Interviewer: The target is a truncated acetoin reductase from Streptococcus thermophilus, and the site poses a problem of mixed chemistry: a nanobody must cover a greasy helix face while satisfying the polar groups around it.

The target sequence is: MSKVAIITGAGQGIGFAIAKRLVEDGFRVGVLDYNAETAEKAVAELSADKAFAVVADVSKQAEVAAAFQKVVDHFGDLNVVVNNAGVAPTKPLDTITEEQFQLTFNINVGGVI

The starting nanobody is: QVQLVESGGGVVQTGDSLMLSCTVSGHISSNATLGWFRQTPRKQREFVAAILVGFDIPIYGNSVKGRFTVSRDNAKNMVYLRMNSLKPEDTAVYFCAVLDSTSFVTLKAEGWDYWGQGTQVTVSS

Modelled complex:
Amino acid sequence: MSKVAIITGAGQGIGFAIAKRLVEDGFRVGVLDYNAETAEKAVAELSADKAFAVVADVSKQAEVAAAFQKVVDHFGDLNVVVNNAGVAPTKPLDTITEEQFQLTFNINVGGVI
Amino acid sequence: QVQLVESGGGVVQTGDSLMLSCTVSGHISSNATLGWFRQTPRKQREFVAAILVGFDIPIYGNSVKGRFTVSRDNAKNMVYLRMNSLKPEDTAVYFCAVLDSTSFVTLKAEGWDYWGQGTQVTVSS
């Protein structure tokens, strides 16, 4: 059974790259972004049956909780949270990439960490 | 060693409210997940609600969404389940549980590390 991830800030940039790699690895993904249009375009670029757009301002707890609940309602599980939107914008790209790779490598083939 | 003790179960009537409490002792990760499952005879444990502690975000199972609220009191190492608008279908043994992982979450019981003994909730028609 494929795993479910939520990626905050996943409509573009590094967050989208994480979402895309996770879909390529067989995940279903919640693309969480502040901007609805950006999230929907990201989902359209991914596999439509593997991605689901949710909108939230990550500074607003109630919006984030509602978005997480929508992903759980849609996919039926939640296995990984990638808190990309909460990462300091000054982190080097290779450091962020390494964190992304560590998340991916911590997940065993066959869907269990 | 992590230990979980539930309390607050009992017999109530349809439409009533009840609050379950769980005392969590021992050390858990700051990114752990605290949650509640329930089980009826001859069925597997069903996910009820959880808090992703690192994010302070509650998640609910579809059958309880809108009626139940999960919360915690970090100062007292307590997790709570407030159950409103109870139905006979909510009759079950309720278990408090901890998933003590920084990199993995699941709403499936098999993935959880520590469990309480359970407390019975019975909802009469």
């Amino acid at each position: 059974m494929s795993k479910v991830a939520i990626i905050t800030g996943a409509g573009q940039g590094i967050g989208f790259a994480i979402a895309k790699r996770l879909v390529e690895d067989g995940f279903r993904v919640g693309v969480l972004d502040y901007n609805a249009e950006t999230a929907e375009k990201a989902v359209a670029e991914l596999s439509a049956d593997k991605a689901f757009a949710v909108v939230a301002d990550v500074s607003k707890q109630a919006e984030v909780a509602a978005a997480f609940q929508k992903v759980v309602d849609h996919f039926g599980d939640l296995n990984v949270v990638v808190n990309n939107a909460g990462v300091a914008p000054t982190k080097p790209l290779d450091t962020i990439t390494e964190e992304q790779f560590q998340l991916t490598f911590n997940i065993n083939v066959g869907g269990v960490i | 060693q992590v230990q979980l003790v539930e309390s607050g179960g009992g017999v109530v009537q349809t439409g009533d409210s009840l609050m379950l409490s769980c005392t969590v002792s021992g050390h858990i990760s700051s990114n752990a997940t605290l949650g509640w499952f329930r089980q009826t005879p001859r069925k597997q444990r069903e996910f009820v609600a959880a808090i992703l502690v690192g994010f302070d975000i509650p998640i609910y199972g579809n059958s309880v969404k809108g009626r139940f609220t999960v919360s915690r009191d970090n100062a007292k190492n307590m997790v709570y389940l407030r159950m409103n608008s109870l139905k006979p279908e909510d009759t079950a043994v309720y278990f408090c549980a901890v998933l003590d992982s920084t990199s993995f979450v699941t709403l499936k019981a098999e993935g959880w590390d520590y469990w309480g003994q359970g407390t019975q909730v019975t909802v009469s028609s």

With each chain numbered sequentially, rather than by an antibody scheme, how do they meet?

Designer: Every structure and every change in binding here comes from computation, not measurement. The binder's CDR2 lays L52, I57 and I59 over a target helix bearing V64, A65, F68 and V72, while its F55 reaches target V81 and N83. Binder F55, D56 and Y60 use their backbones to hydrogen-bond with target Q61 and Q69, and framework K65 forms a salt bridge with target D73. CDR3 meets the target loop around D77 and N79.

Interviewer: The first trial is I57P+P58S in CDR2, plus F104H in CDR3. What happens?

Designer: Predicted binding is reduced. Proline 57 keeps target A65 and F68 but loses V64, and position 58 stays peripheral. Binder F104 rests against target N79 and I113, whereas histidine only grazes N79. Thinner nonpolar contact may be responsible, though no single mutation can be blamed.

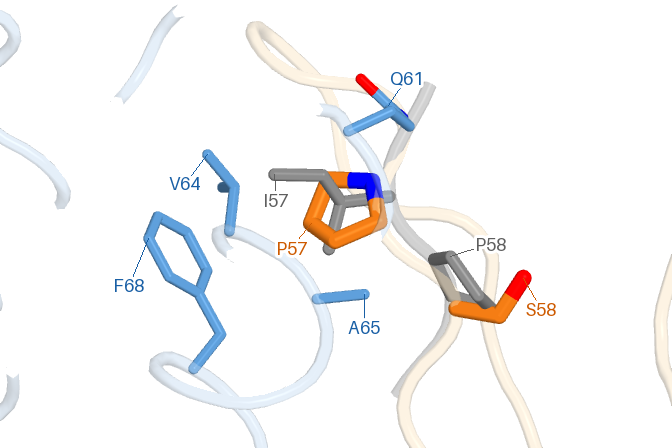
I57P and P58S near target V64, A65 and F68, with old side chains gray, new ones orange and target residues blue. The close-ups each come from a single predicted structure, whose polar contacts are dashed; the description keeps to bonds found in a majority of the models.

Interviewer: What about I57R alone?

Designer: That gives a large predicted loss, with no reliable placement of the binder. Isoleucine sits against target V64, A65 and F68, all nonpolar. A long, charged arginine probably finds nothing there to repay the cost of shedding its water.

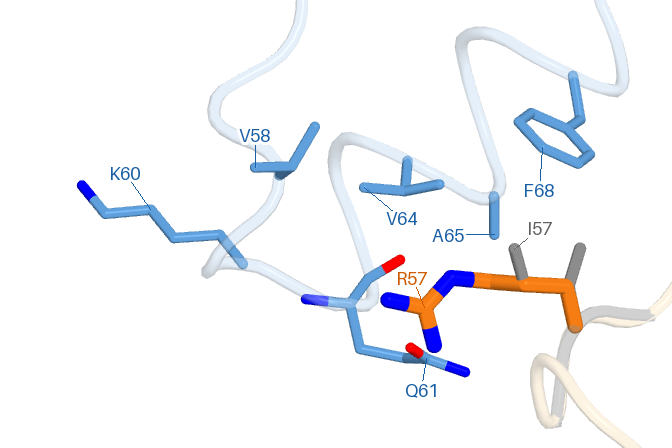
I57R laid onto the earlier pose, near target V64, A65 and F68.

Interviewer: And V105W, in CDR3?

Designer: Predicted binding is sharply reduced, and the pose becomes uncertain. The valine lies against target N79 and hydrogen-bonds to it, backbone to backbone. Such pairing needs a close approach, which tryptophan's bulk may prevent.

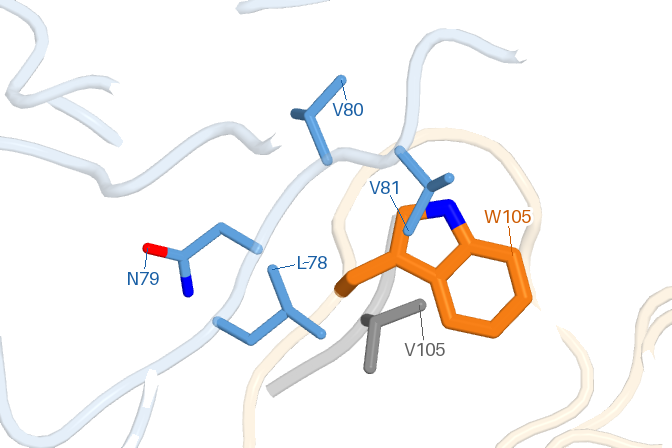
V105W laid onto the earlier pose, near target L78, N79 and V80.

Interviewer: How does I57F+I59M+L107I fare?

Designer: It brings a large predicted loss and no trustworthy complex. The original binder residues 57 and 59 share target F68, while CDR3's L107 touches target V72 and D77. All three replacements are hydrophobic, so shape presumably matters too, although the mutations cannot be separated.

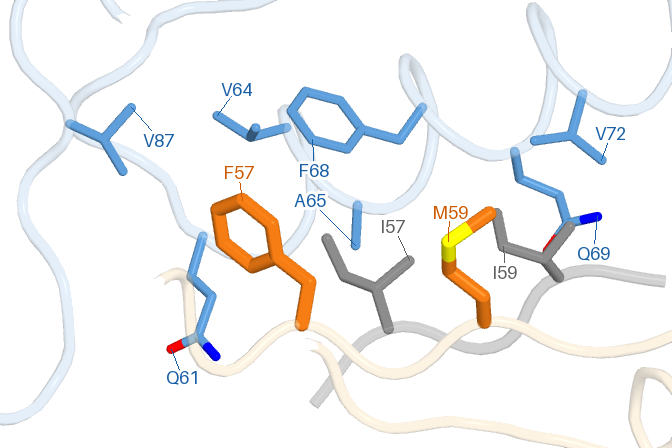
I57F and I59M near target V64, F68 and V72.

Interviewer: What does T106D do in CDR3?

Designer: Predicted binding falls steeply, leaving no dependable pose. The threonine only brushes target D77, L78 and N79. Aspartate would put a negative charge near target D77 and the nonpolar L78, plausibly a poor match for both.

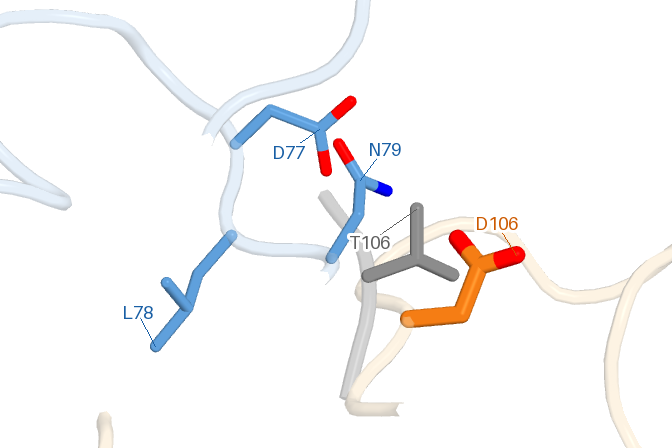
T106D beside target D77, L78 and N79.

Interviewer: Next is L52F+I57D+L107A.

Designer: The predicted loss is large, and the binder has no clear position. This enlarges a side chain resting on target F68, puts charge on the nonpolar helix face and trims the leucine reaching target V72. The aspartate is suspect given I57R, but it is not isolated.

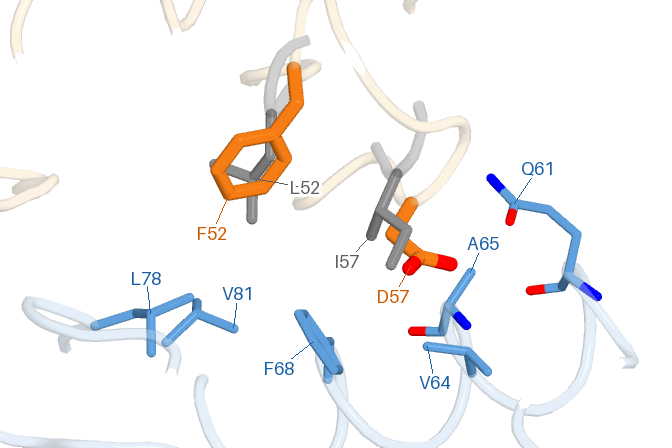
I57D and L52F laid onto the earlier pose, near target V64, A65, F68 and V81.

Interviewer: What about N31D, in CDR1?

Designer: Predicted binding is improved, and this becomes the current lead. The pose shifts, but neither asparagine nor aspartate holds a steady contact with the target here, so the contacts do not explain the gain.

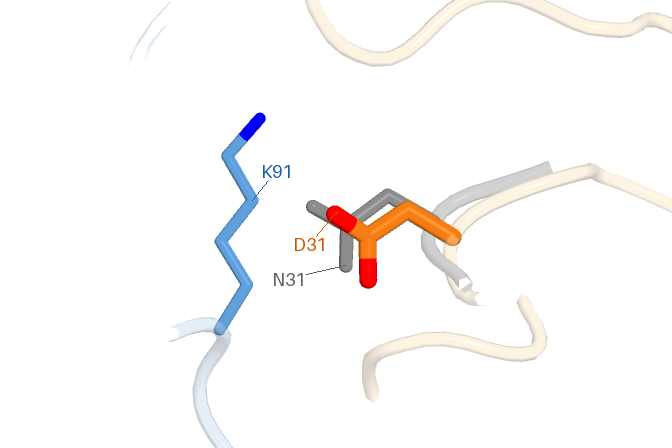
N31D near target K91, with the old binder laid onto the new pose.

Interviewer: On that lead, what does K108N do?

Designer: It causes a large predicted loss. In the current lead, this CDR3 lysine forms a salt bridge with target D77. Asparagine, shorter and neutral, makes no lasting contact, and the binder moves. The charge pair seems to help hold CDR3 in this pose.

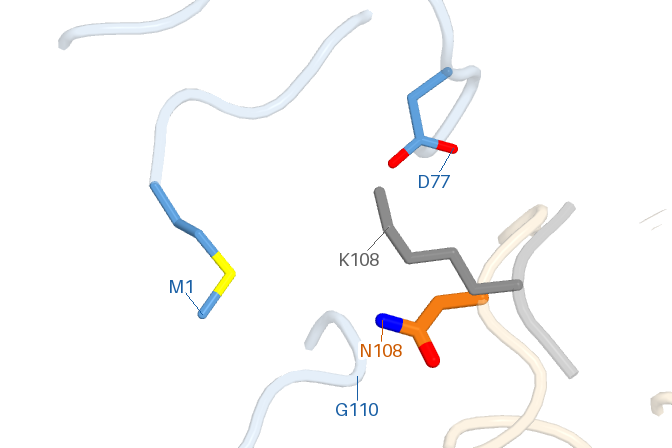
K108N near target M1 and D77.

Interviewer: And G54A+S103L+T106I, spanning CDR2 and CDR3?

Designer: Predicted binding is greatly reduced, with no credible pose. Binder G54 has no steady target contact, and S103 and T106 merely skim the loop around target N79. Each replacement adds bulk, so crowding is possible, but these light contacts identify no culprit.

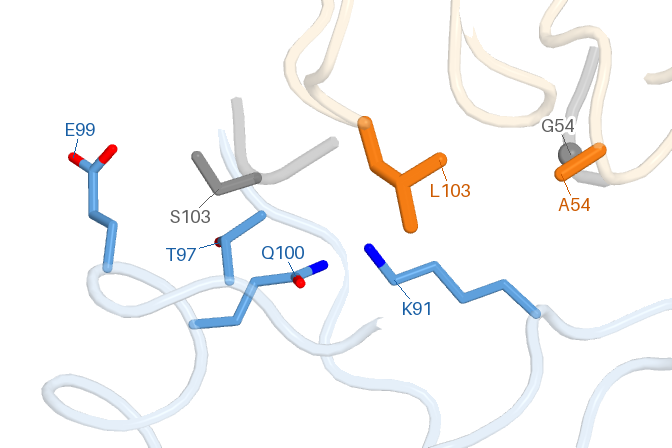
S103L and G54A laid onto the earlier pose, near target K91, T97, E99 and Q100.

Interviewer: How about F55H+T106S?

Designer: A large predicted loss follows, and the arrangement is unresolved. In the current lead, binder F55 rests on target V81, N83 and V87. A smaller, more polar histidine may cover those valines poorly, though the methyl group lost at binder position 106 could also contribute.

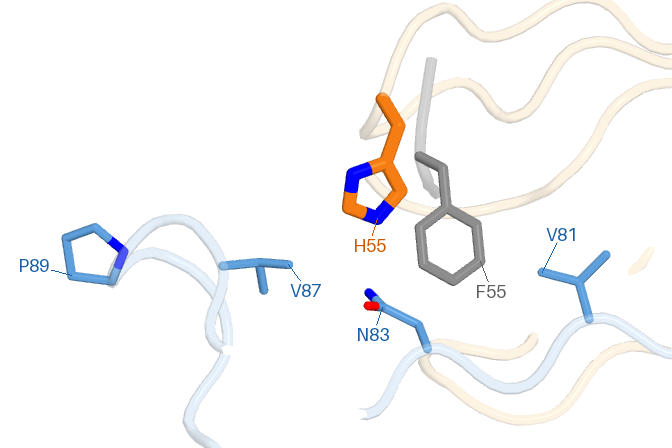
F55H near target V81, N83 and V87.

Interviewer: What comes of I59V+T102Q?

Designer: Predicted binding drops heavily, again without a reliable pose. Binder I59 spans target F68 and V72, and valine, one carbon shorter, may not reach both. Binder T102 has no steady target contact, but its replacement might alter CDR3's shape.

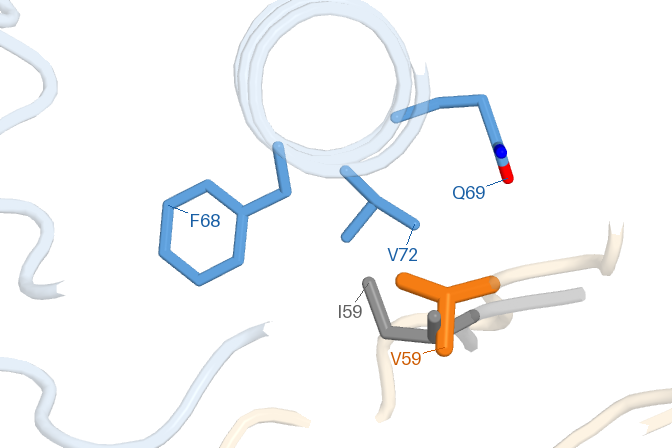
I59V near target F68, Q69 and V72.

Interviewer: Now three neighbors in CDR3: F104G+V105S+T106V.

Designer: They produce a predicted gain and join N31D in the current lead. Binder position 104 gives up its contact with target V80. Position 105 trades its backbone pairing with target N79 for a hydrogen bond from serine to target D77. Valine 106, where threonine made only glancing contact, now packs against target L78 and pairs with its backbone.

So the backbone pairing moves along by one residue. Glycine's flexibility may permit that rearrangement, but the credit belongs to the set.

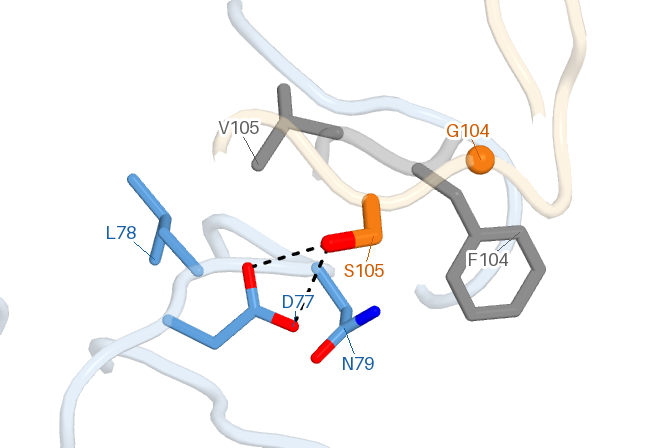
V105S and F104G near target D77, L78 and N79, with the old binder laid onto the new pose.

Interviewer: From there, what about P58I+S101D+G104I?

Designer: That is a large predicted loss. Binder positions 58 and 104 remain marginal contacts, and 101 has no steady partner either way. Yet the pose shifts, and binder I59 loses target F68. Replacing a proline and a glycine changes backbone preferences, which could disturb contacts at a distance.

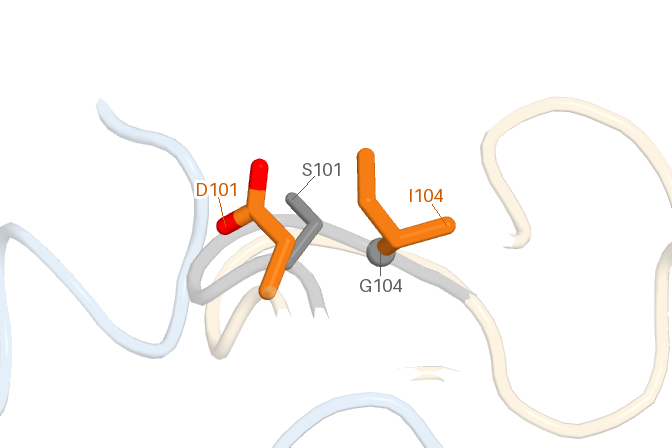
G104I and S101D, with no target residue close enough to be drawn.

Interviewer: And G54A by itself?

Designer: Predicted binding is essentially unchanged, so the current lead keeps its glycine. The pose shifts, but neither residue steadily touches the target. This hints that G54A is not the main problem in its earlier combination, although the background differs.

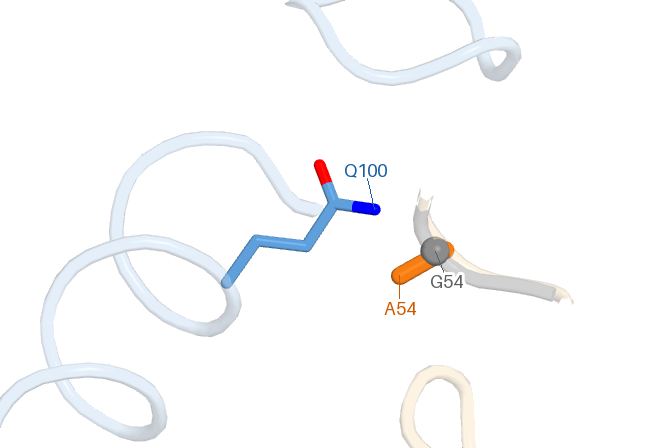
G54A near target Q100, with the old binder laid onto the new pose.

Interviewer: What does T102P+S103E do in CDR3?

Designer: Predicted binding is improved, and both mutations enter the current lead. Binder S103 only grazes target K3, but glutamate forms a salt bridge with it, lies against K3 and V80, and makes a backbone hydrogen bond to target N79. Binder V106 also gains a backbone hydrogen bond to target D77.

Glutamate's length and charge suit that lysine. Proline has no steady target contact but may stiffen the loop, so the shares are unknown.

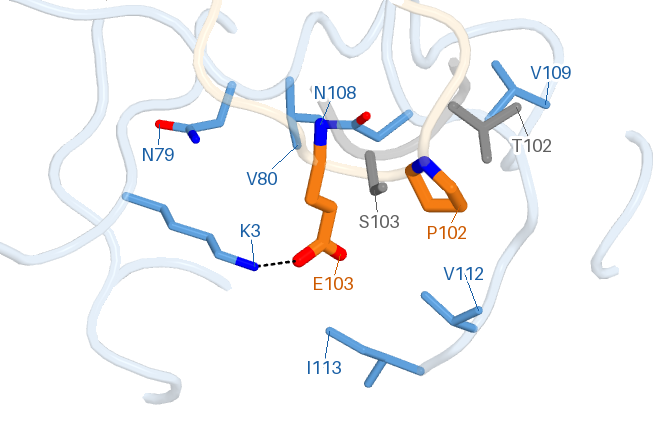
S103E and T102P near target K3, N79 and V80.

Interviewer: Then V106G?

Designer: It gives a predicted loss. Glycine retains neither the valine's packing on target L78 nor its backbone hydrogen bonds to L78 and D77. Binder L107 picks up target L78, but binder E103 loses its hold on target K3 and N79. The valine appears to seat the loop so that its neighbors can reach their partners.

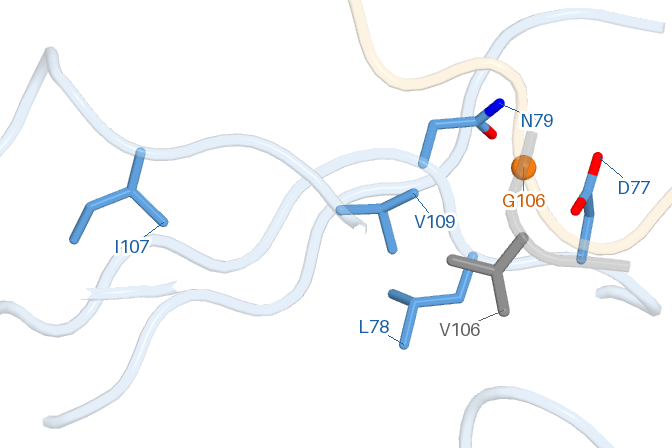
V106G near target D77, L78 and N79.

Interviewer: How does D31N+T33H+L107V compare?

Designer: Predicted binding is about level, and the current lead stays. Binder D31, which by now rests on target N106, becomes an asparagine that brushes target I96 and L103. Position 33 remains without a steady contact. Valine 107 keeps contact with target D77 but loses V72, and binder positions 106 and 107 both lose their hydrogen bonds to D77. The contacts do not explain why this costs so little.

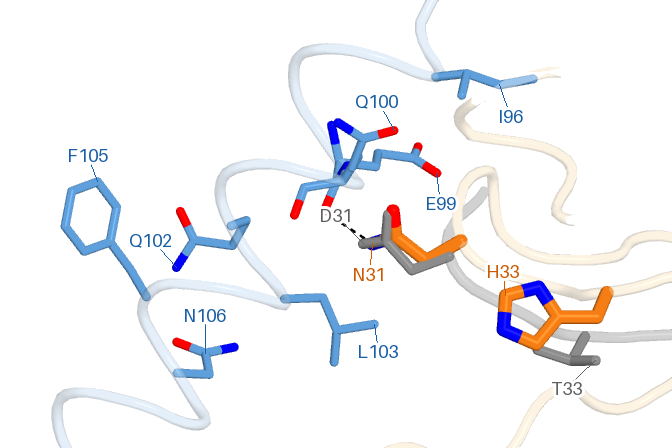
D31N and T33H near target I96, L103 and N106.

Interviewer: And L52F+D56T, in CDR2?

Designer: Predicted binding is reduced, despite added contacts. Phenylalanine 52 touches target V81 as well as F68, threonine 56 adds a hydrogen bond to target Q61, and binder F55 gains target F68. However, the pose shifts and binder V106 loses its hydrogen bond to target D77. A fuller CDR2 contact may come at CDR3's expense.

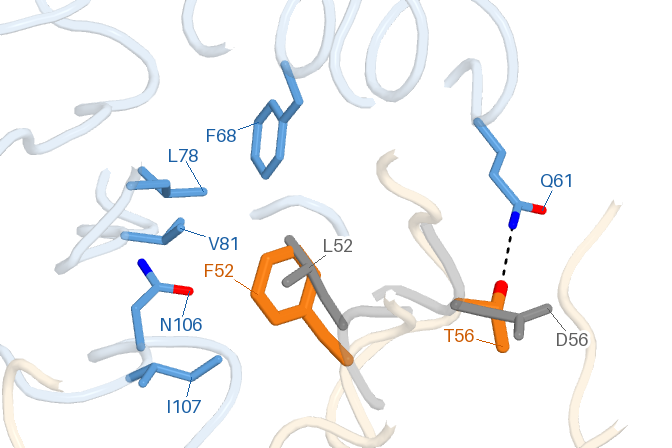
L52F and D56T near target Q61, F68 and V81.

Interviewer: Which design is best overall?

Designer: The one carrying N31D+T102P+S103E+F104G+V105S+T106V. Its predicted binding is greatly improved over the start, and its interface is modelled with confidence.

Its sequence is: QVQLVESGGGVVQTGDSLMLSCTVSGHISSDATLGWFRQTPRKQREFVAAILVGFDIPIYGNSVKGRFTVSRDNAKNMVYLRMNSLKPEDTAVYFCAVLDSPEGSVLKAEGWDYWGQGTQVTVSS

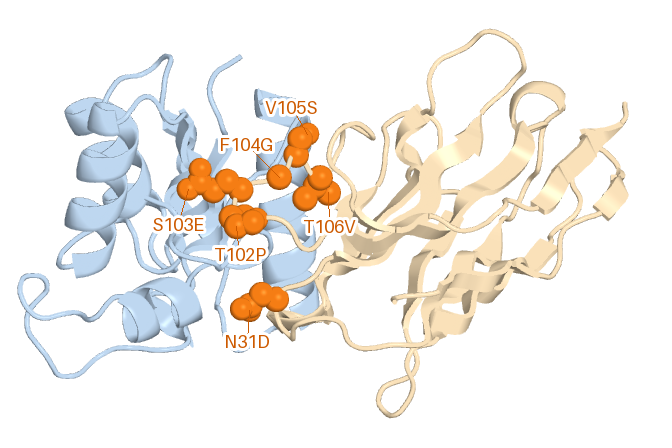
The whole final complex, with the target pale blue, the binder pale orange and side chains that differ from the start as orange spheres.

Interviewer: What does this target want from a binder?

Designer: On the helix around target F68, the predictions favor the original aliphatic side chains, binder L52, I57 and I59, with aromatic F55 covering target V81. Around them, binder residues 55, 56 and 60 supply backbone hydrogen bonds, and K65 pairs with target D73.

In CDR3, they favor an acidic residue at 103 facing target K3, glycine at 104, a small hydrogen-bond donor at 105 for target D77, and a compact hydrophobic residue at 106 that packs on target L78 and pairs with its backbone. Binder L107 reaches target V72, though valine is tolerated in one combination. K108 is worth keeping, given its role in an earlier pose, while the benefit of D31 remains unexplained.

The predictions disfavor charge at binder position 57, tryptophan at 105, and aspartate or glycine at 106. They also caution against adding contacts in one loop when that may unseat the other.